# Substitutions in a minibinder against the chi subunit of DNA polymerase III

A helix-borne tryptophan marks this site on the chi subunit of DNA polymerase III, alongside aspartates and a loop carrying leucine, phenylalanine and prolines. Structures and outcomes here are computed, not measured: each effect comes from assessing a predicted interface.

Target sequence: MTEINFHHGAADPLAHACRLLTKAYQRGARVAVTASSSERLAQLDVMLWTYDPLAFVPHARLRAGAAPAERLAPTPIWLLDRAADAPHHEVLVNLGPEVPAGFESFERLFEIVGKDDEERRAGRQRWRYFESRGYEIRPHEVRG

Starting binder, 84 residues: NNMSASIAYILPDGDKYRAKLTLIYKGEYYNARVNYDEKTGDFTAQVKKTETGDSRERGRKVEFSKSEIREVRRQFLKLLKKFR

This is the structural model for those sequences.
């Protein structure tokens, strides 16, 4: 059963995602990332490359319906329009407002929720979804 | 010349490349984070020292000289030709 980690109250969800992805990479984890839009993933792409001068986090984009290039197969972090396209199933990080379809095939899911009213409302709906299905939810209040 | 390099990761985007190299130089391990624009020839590298050569190791920032960065560029371009 997928382990649900709920990171709420993020002042900057993308910056929080960068810190989370950097730690996951350093521990040797393979991670898939989903967000509210392709534009949001493009912002994360830039931030991951520039965020920390010592955090050399390799990552690649995969648009919906595309196949990963074979030469990129060792890439540990994939930024995906659709979680179902993930090439590995260790960790899923969701920055989007909806429960990511296909999350059940992952070992761990990290839900990131910002502070604004729309994100908080969508976050409560995702929390209720996991709770109603008997998932153990591990909350974490983001400070910053 | 006493630098050797291998590609740990490379991401092409049109004429631009983002890459991570593992370097062995003067018996020590380093990693370089490379940005290269093939159309303009622009090249930058940020270098860190690691104990293991594993780019997942955080390591510490190192400032290579201009001549050392030129050698990183030379090694990267050799690797890029093989990658294609």

The binder meets the site with four strands, a loop and the end of a helix. Each step makes one substitution in the working design, the best binder so far.

## Tryptophan in place of Phe83

Entry for tryptophan in place of Phe83: relative to the starting binder, predicted binding improves. Both rings, at the helix's end, lie against target Arg71, but the variant adds a backbone hydrogen bond to it, which may explain the gain. Trp83 is kept.

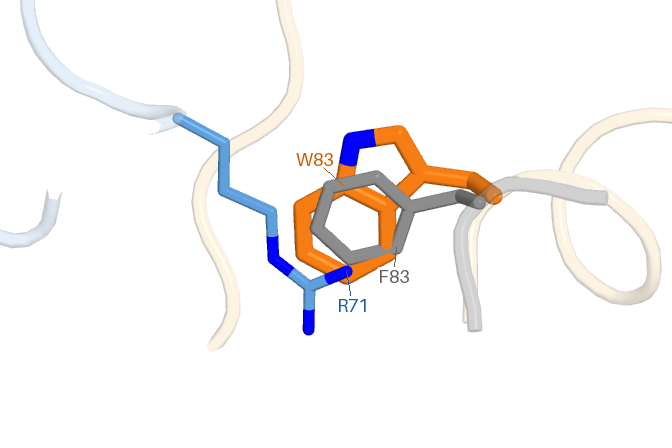
Tryptophan (orange) in place of Phe83 (gray), with target Arg71 (blue). Only one of the repeated predictions is pictured each time, with dashes for its possible hydrogen bonds; a bond that most other predictions lack is treated as absent in the text.

## Arginine in place of Tyr9

Benchmarked against the working design, arginine in place of Tyr9 ranks far lower for predicted binding. On strand 1, tyrosine rests against target Pro58 and Thr75 and hydrogen-bonds to the His59 backbone. Arginine yields no reliable complex, suggesting that this patch needs a ring.

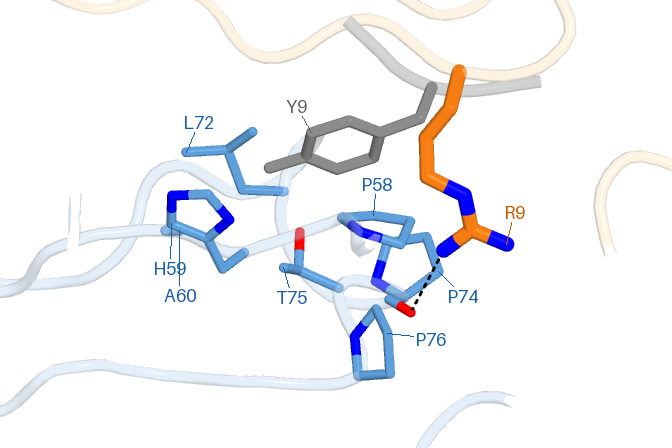
Arginine in place of Tyr9, with target Pro58, His59 and Thr75.

## Tryptophan in place of Tyr9

With tryptophan in place of Tyr9, the binder is expected to grip far more tightly. The larger ring keeps tyrosine's packing, extends it to target Trp49 and His59, and hydrogen-bonds to Thr75 instead of the His59 backbone. Fuller coverage probably helps, though other contacts shift too, including a new bond from binder Arg18 to target His59. Trp9 is kept.

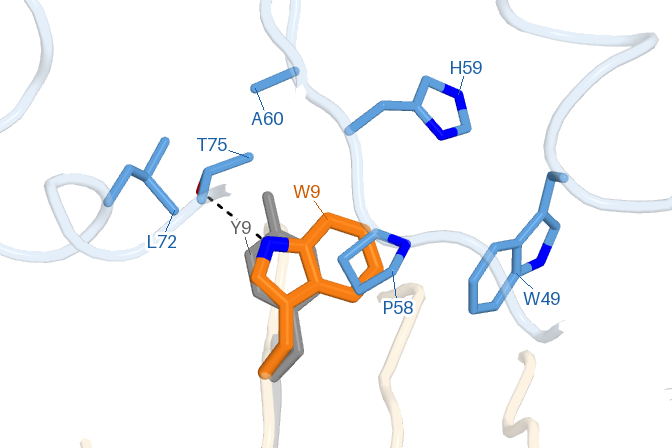
Tryptophan in place of Tyr9, with target Trp49, Pro58, His59 and Thr75.

## Lysine in place of Arg56

Note on lysine in place of Arg56: it weakens predicted affinity. This loop residue still meets target Tyr25 but loses Gly28, so arginine's broad, flat tip may offer more than charge. Arg56 stays.

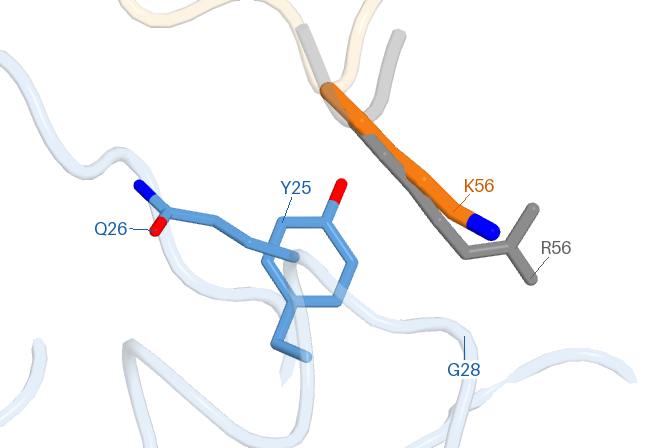
Lysine in place of Arg56, with target Tyr25, Gln26 and Gly28.

## Methionine in place of Gly59

With methionine in place of Gly59, modelled binding is far worse. The loop glycine only grazes target Leu54, and the variant cannot be placed with confidence. A side chain may crowd the target or distort the binder's loop.

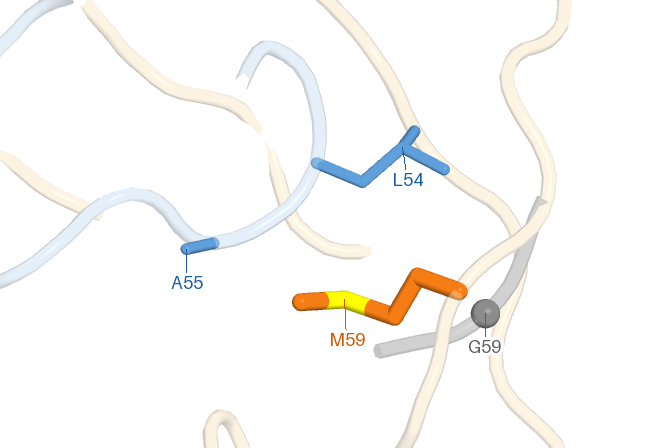
Methionine in place of Gly59, overlaid on the earlier pose, with target Leu54 and Ala55.

## Isoleucine in place of Lys48

Computationally, the binder carrying isoleucine in place of Lys48 binds comparably to the working design. This strand 4 position keeps its packing against target Leu54 and Phe56 but loses its hydrogen bond to the Leu54 backbone. A new backbone bond there from binder Gly59 may compensate. Lys48 stays.

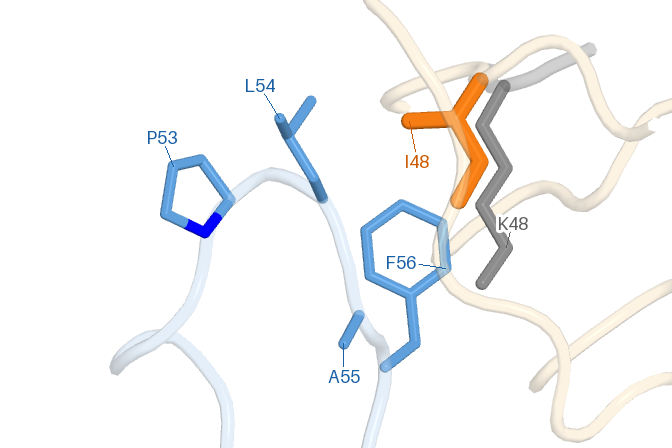
Isoleucine in place of Lys48, with target Leu54 and Phe56.

## Serine in place of Arg18

Entry for serine in place of Arg18: predicted binding deteriorates sharply. From strand 2, arginine forms a salt bridge with target Asp45, leans on Trp49 and hydrogen-bonds to His59. Serine is presumably too short for these roles, and no dependable complex emerges.

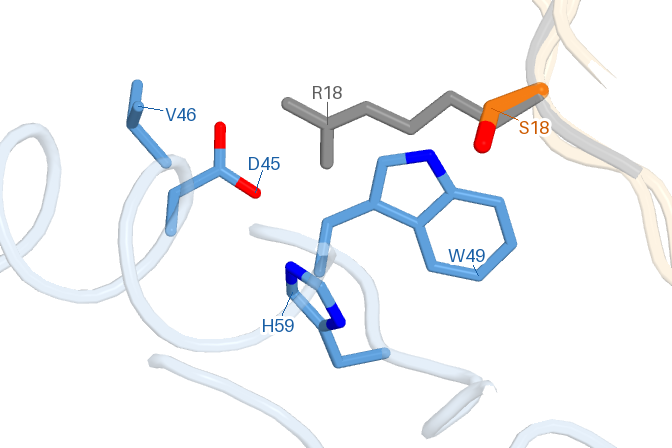
Serine in place of Arg18, overlaid on the earlier pose, with target Asp45, Trp49 and His59.

## Tyrosine in place of Arg33

Against the working design, tyrosine in place of Arg33 ranks far lower for predicted binding. The strand 3 arginine lies against target Trp49 and Phe56 and hydrogen-bonds to the Trp49 backbone. The variant's placement is uncertain; a rigid, neutral ring may be unable to thread through to that backbone.

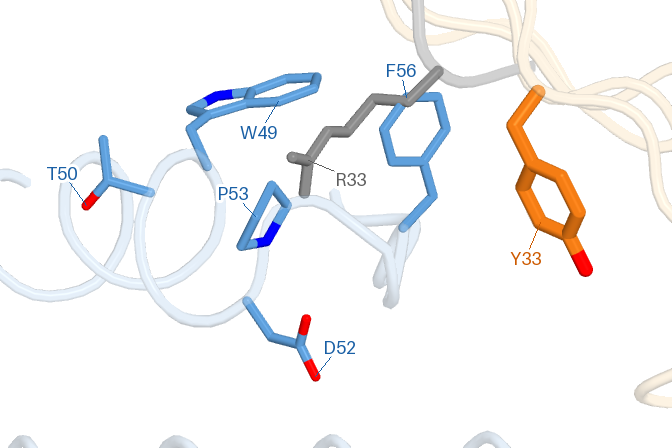
Tyrosine in place of Arg33, with target Trp49, Asp52 and Phe56.

## Glutamate in place of Arg18

Once glutamate stands in place of Arg18, the expected grip is far looser. No convincing arrangement is found. The salt bridge to target Asp45 would give way to like charges, though serine's result suggests that losing arginine is damaging even without repulsion.

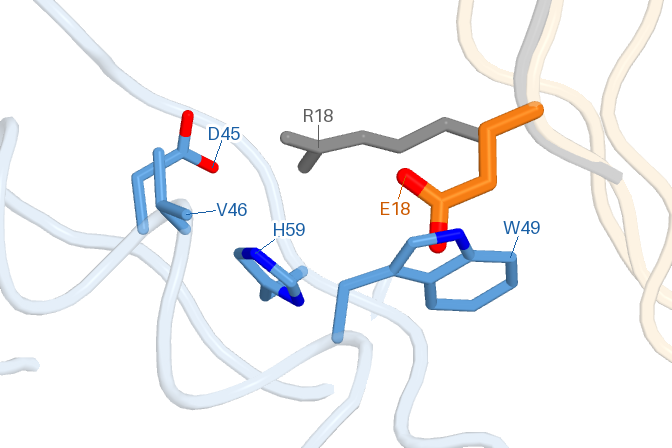
Glutamate in place of Arg18, overlaid on the earlier pose, with target Asp45, Trp49 and His59.

## Tyrosine in place of Gly59

Note on tyrosine in place of Gly59: it greatly weakens predicted affinity. Like methionine, it leaves the complex unresolved. Glycine's value beside target Leu54 probably lies in its small size or backbone freedom.

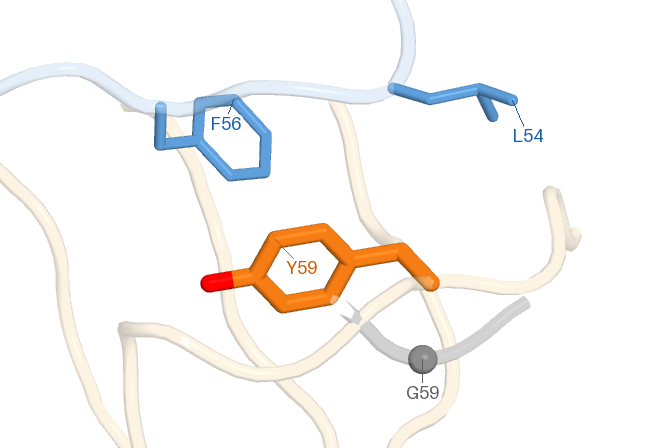
Tyrosine in place of Gly59, with target Leu54 and Phe56.

## Alanine in place of Ser55

With alanine in place of Ser55, modelled binding is essentially unaffected. In the working design this loop serine only brushes target Tyr25, while alanine hydrogen-bonds to it through the backbone. The serine hydroxyl seems dispensable, but Ser55 stays.

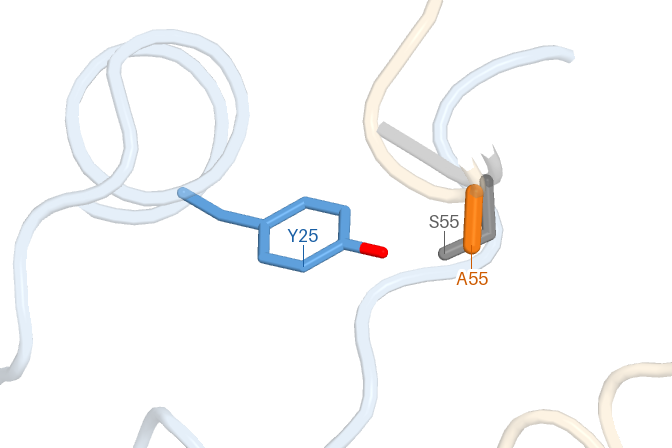
Alanine in place of Ser55, with target Tyr25.

## Isoleucine in place of Arg33

Computationally, the binder carrying isoleucine in place of Arg33 binds much less favorably. It finds no trustworthy fit. Although hydrophobic like target Trp49 and Phe56, isoleucine lacks arginine's reach and hydrogen-bonding tip, which this position appears to need.

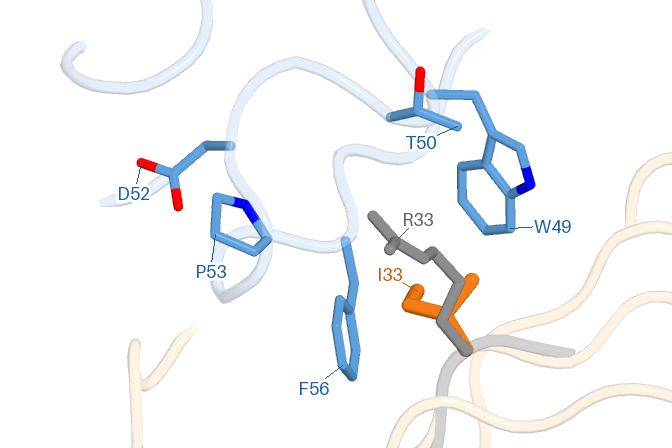
Isoleucine in place of Arg33, overlaid on the earlier pose, with target Trp49 and Phe56.

## Phenylalanine in place of Ile10

Entry for phenylalanine in place of Ile10: predicted binding deteriorates severely. The strand 1 isoleucine scarcely reaches target Leu72, yet the variant has no reliable placement. The contacts do not explain this; the ring may disturb the binder's own fold.

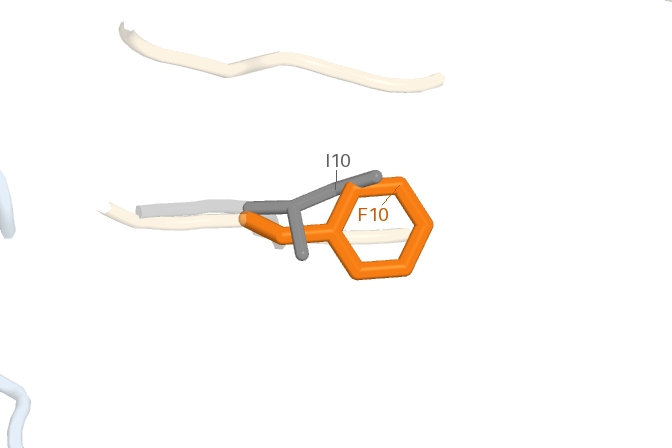
Phenylalanine in place of Ile10, overlaid on the earlier pose, with no target residue near enough to draw.

## Lysine in place of Arg33

Benchmarked against the working design, lysine in place of Arg33 ranks higher for predicted binding. It preserves the contacts with target Trp49 and Phe56 and takes over a hydrogen bond to the target's Ala55 backbone from binder Lys20. A slender, positively tipped chain seems suited to reaching carbonyls beside these rings. Lys33 is kept.

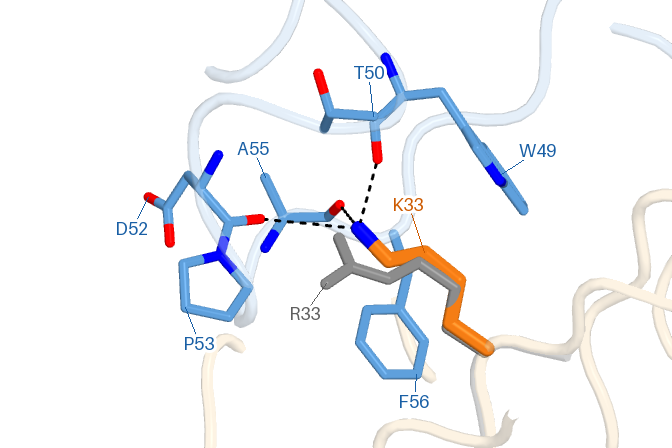
Lysine in place of Arg33, with target Trp49, Ala55 and Phe56.

## Arginine in place of Leu11

Once arginine stands in place of Leu11, the binder is expected to grip more tightly. On strand 1, leucine touches target Ala60 and Leu72. Arginine retains Ala60, hydrogen-bonds to the target's His59 backbone and forms a salt bridge with Asp45, whose backbone also gains a bond from binder Arg18. Better pairing with this acidic spot is the likely benefit. Arg11 is kept.

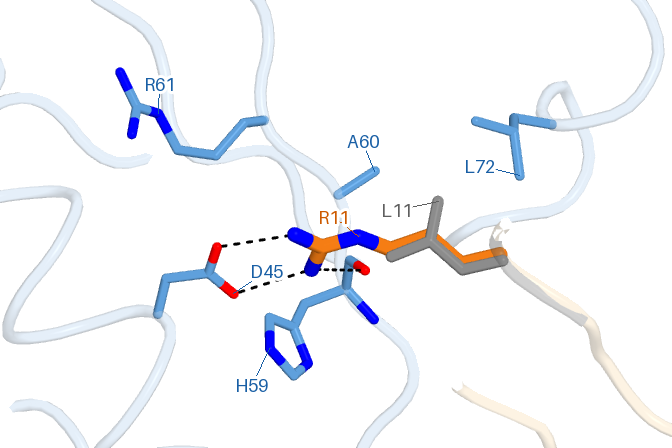
Arginine in place of Leu11, with target Asp45, His59, Ala60 and Leu72.

## Isoleucine in place of Lys20

Note on isoleucine in place of Lys20: it improves predicted affinity. This strand 2 position gives up hydrogen bonds to target Tyr25 and the Phe56 backbone, but now nestles against Trp49 as well as Phe56 and Pro58. A nonpolar side chain plausibly suits these rings better than a charge does. Ile20 is kept.

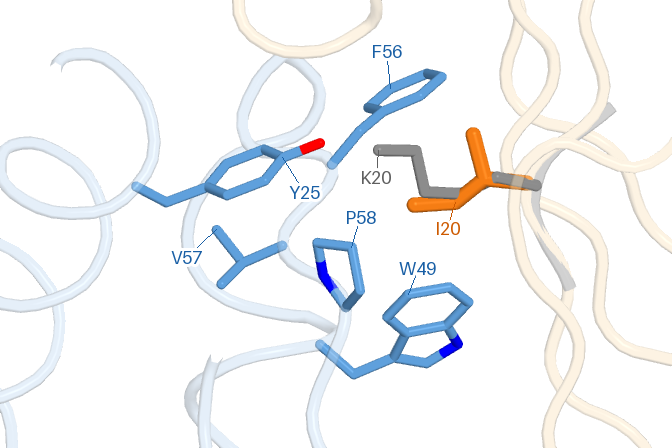
Isoleucine in place of Lys20, with target Tyr25, Trp49, Phe56 and Pro58.

## Arginine in place of Asn35

With arginine in place of Asn35, modelled binding is about the same. On strand 3, a hydrogen bond to target Trp49 gives way to packing against it, apparently an even trade. Asn35 stays.

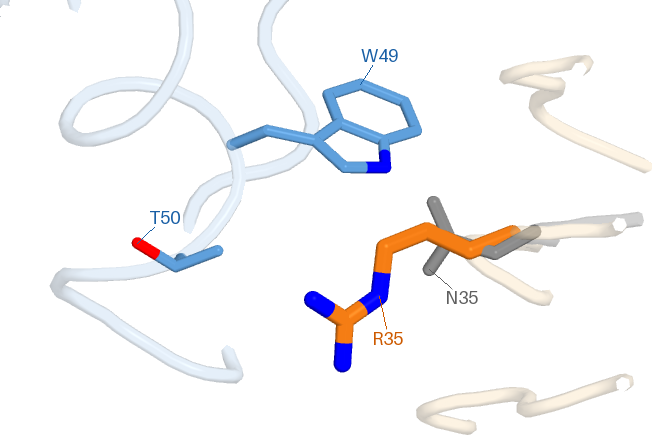
Arginine in place of Asn35, with target Trp49 and Thr50.

## The final design and what the predictions favor

The best design carries Trp9, Arg11, Ile20, Lys33 and Trp83. Its interface is confidently modelled, and its predicted binding ranks far above the starting binder's.

Final sequence: NNMSASIAWIRPDGDKYRAILTLIYKGEYYNAKVNYDEKTGDFTAQVKKTETGDSRERGRKVEFSKSEIREVRRQFLKLLKKWR

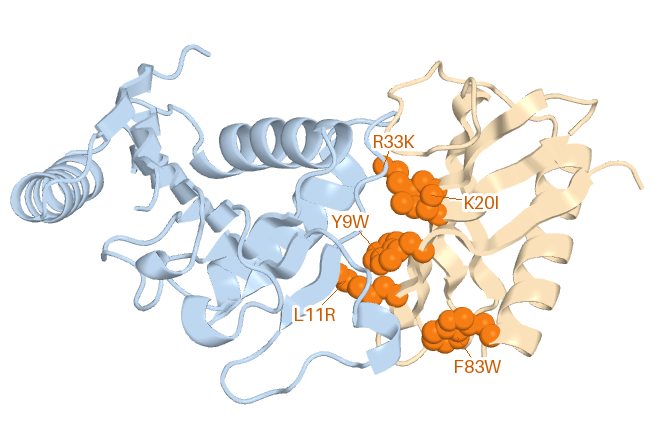
The final complex, with the target pale blue, the binder pale orange and side chains that differ from the start as orange spheres.

The predictions favor covering the target's Trp49, Phe56 and Pro58 with a large aromatic at binder position 9 and a branched nonpolar residue at 20. Around that patch they favor long, positive side chains: arginines at 11 and 18 for target Asp45, lysine at 33 for target backbone carbonyls, and arginine at 56 against target Tyr25. Tryptophan is preferred to phenylalanine at 83, while binder positions 35, 48 and 55 tolerate the alternatives tried.

They disfavor arginine at 9, a short or acidic residue at 18, and an aromatic or branched one at 33. They also argue against added bulk at binder Gly59 and Ile10, even though both make little contact with the target.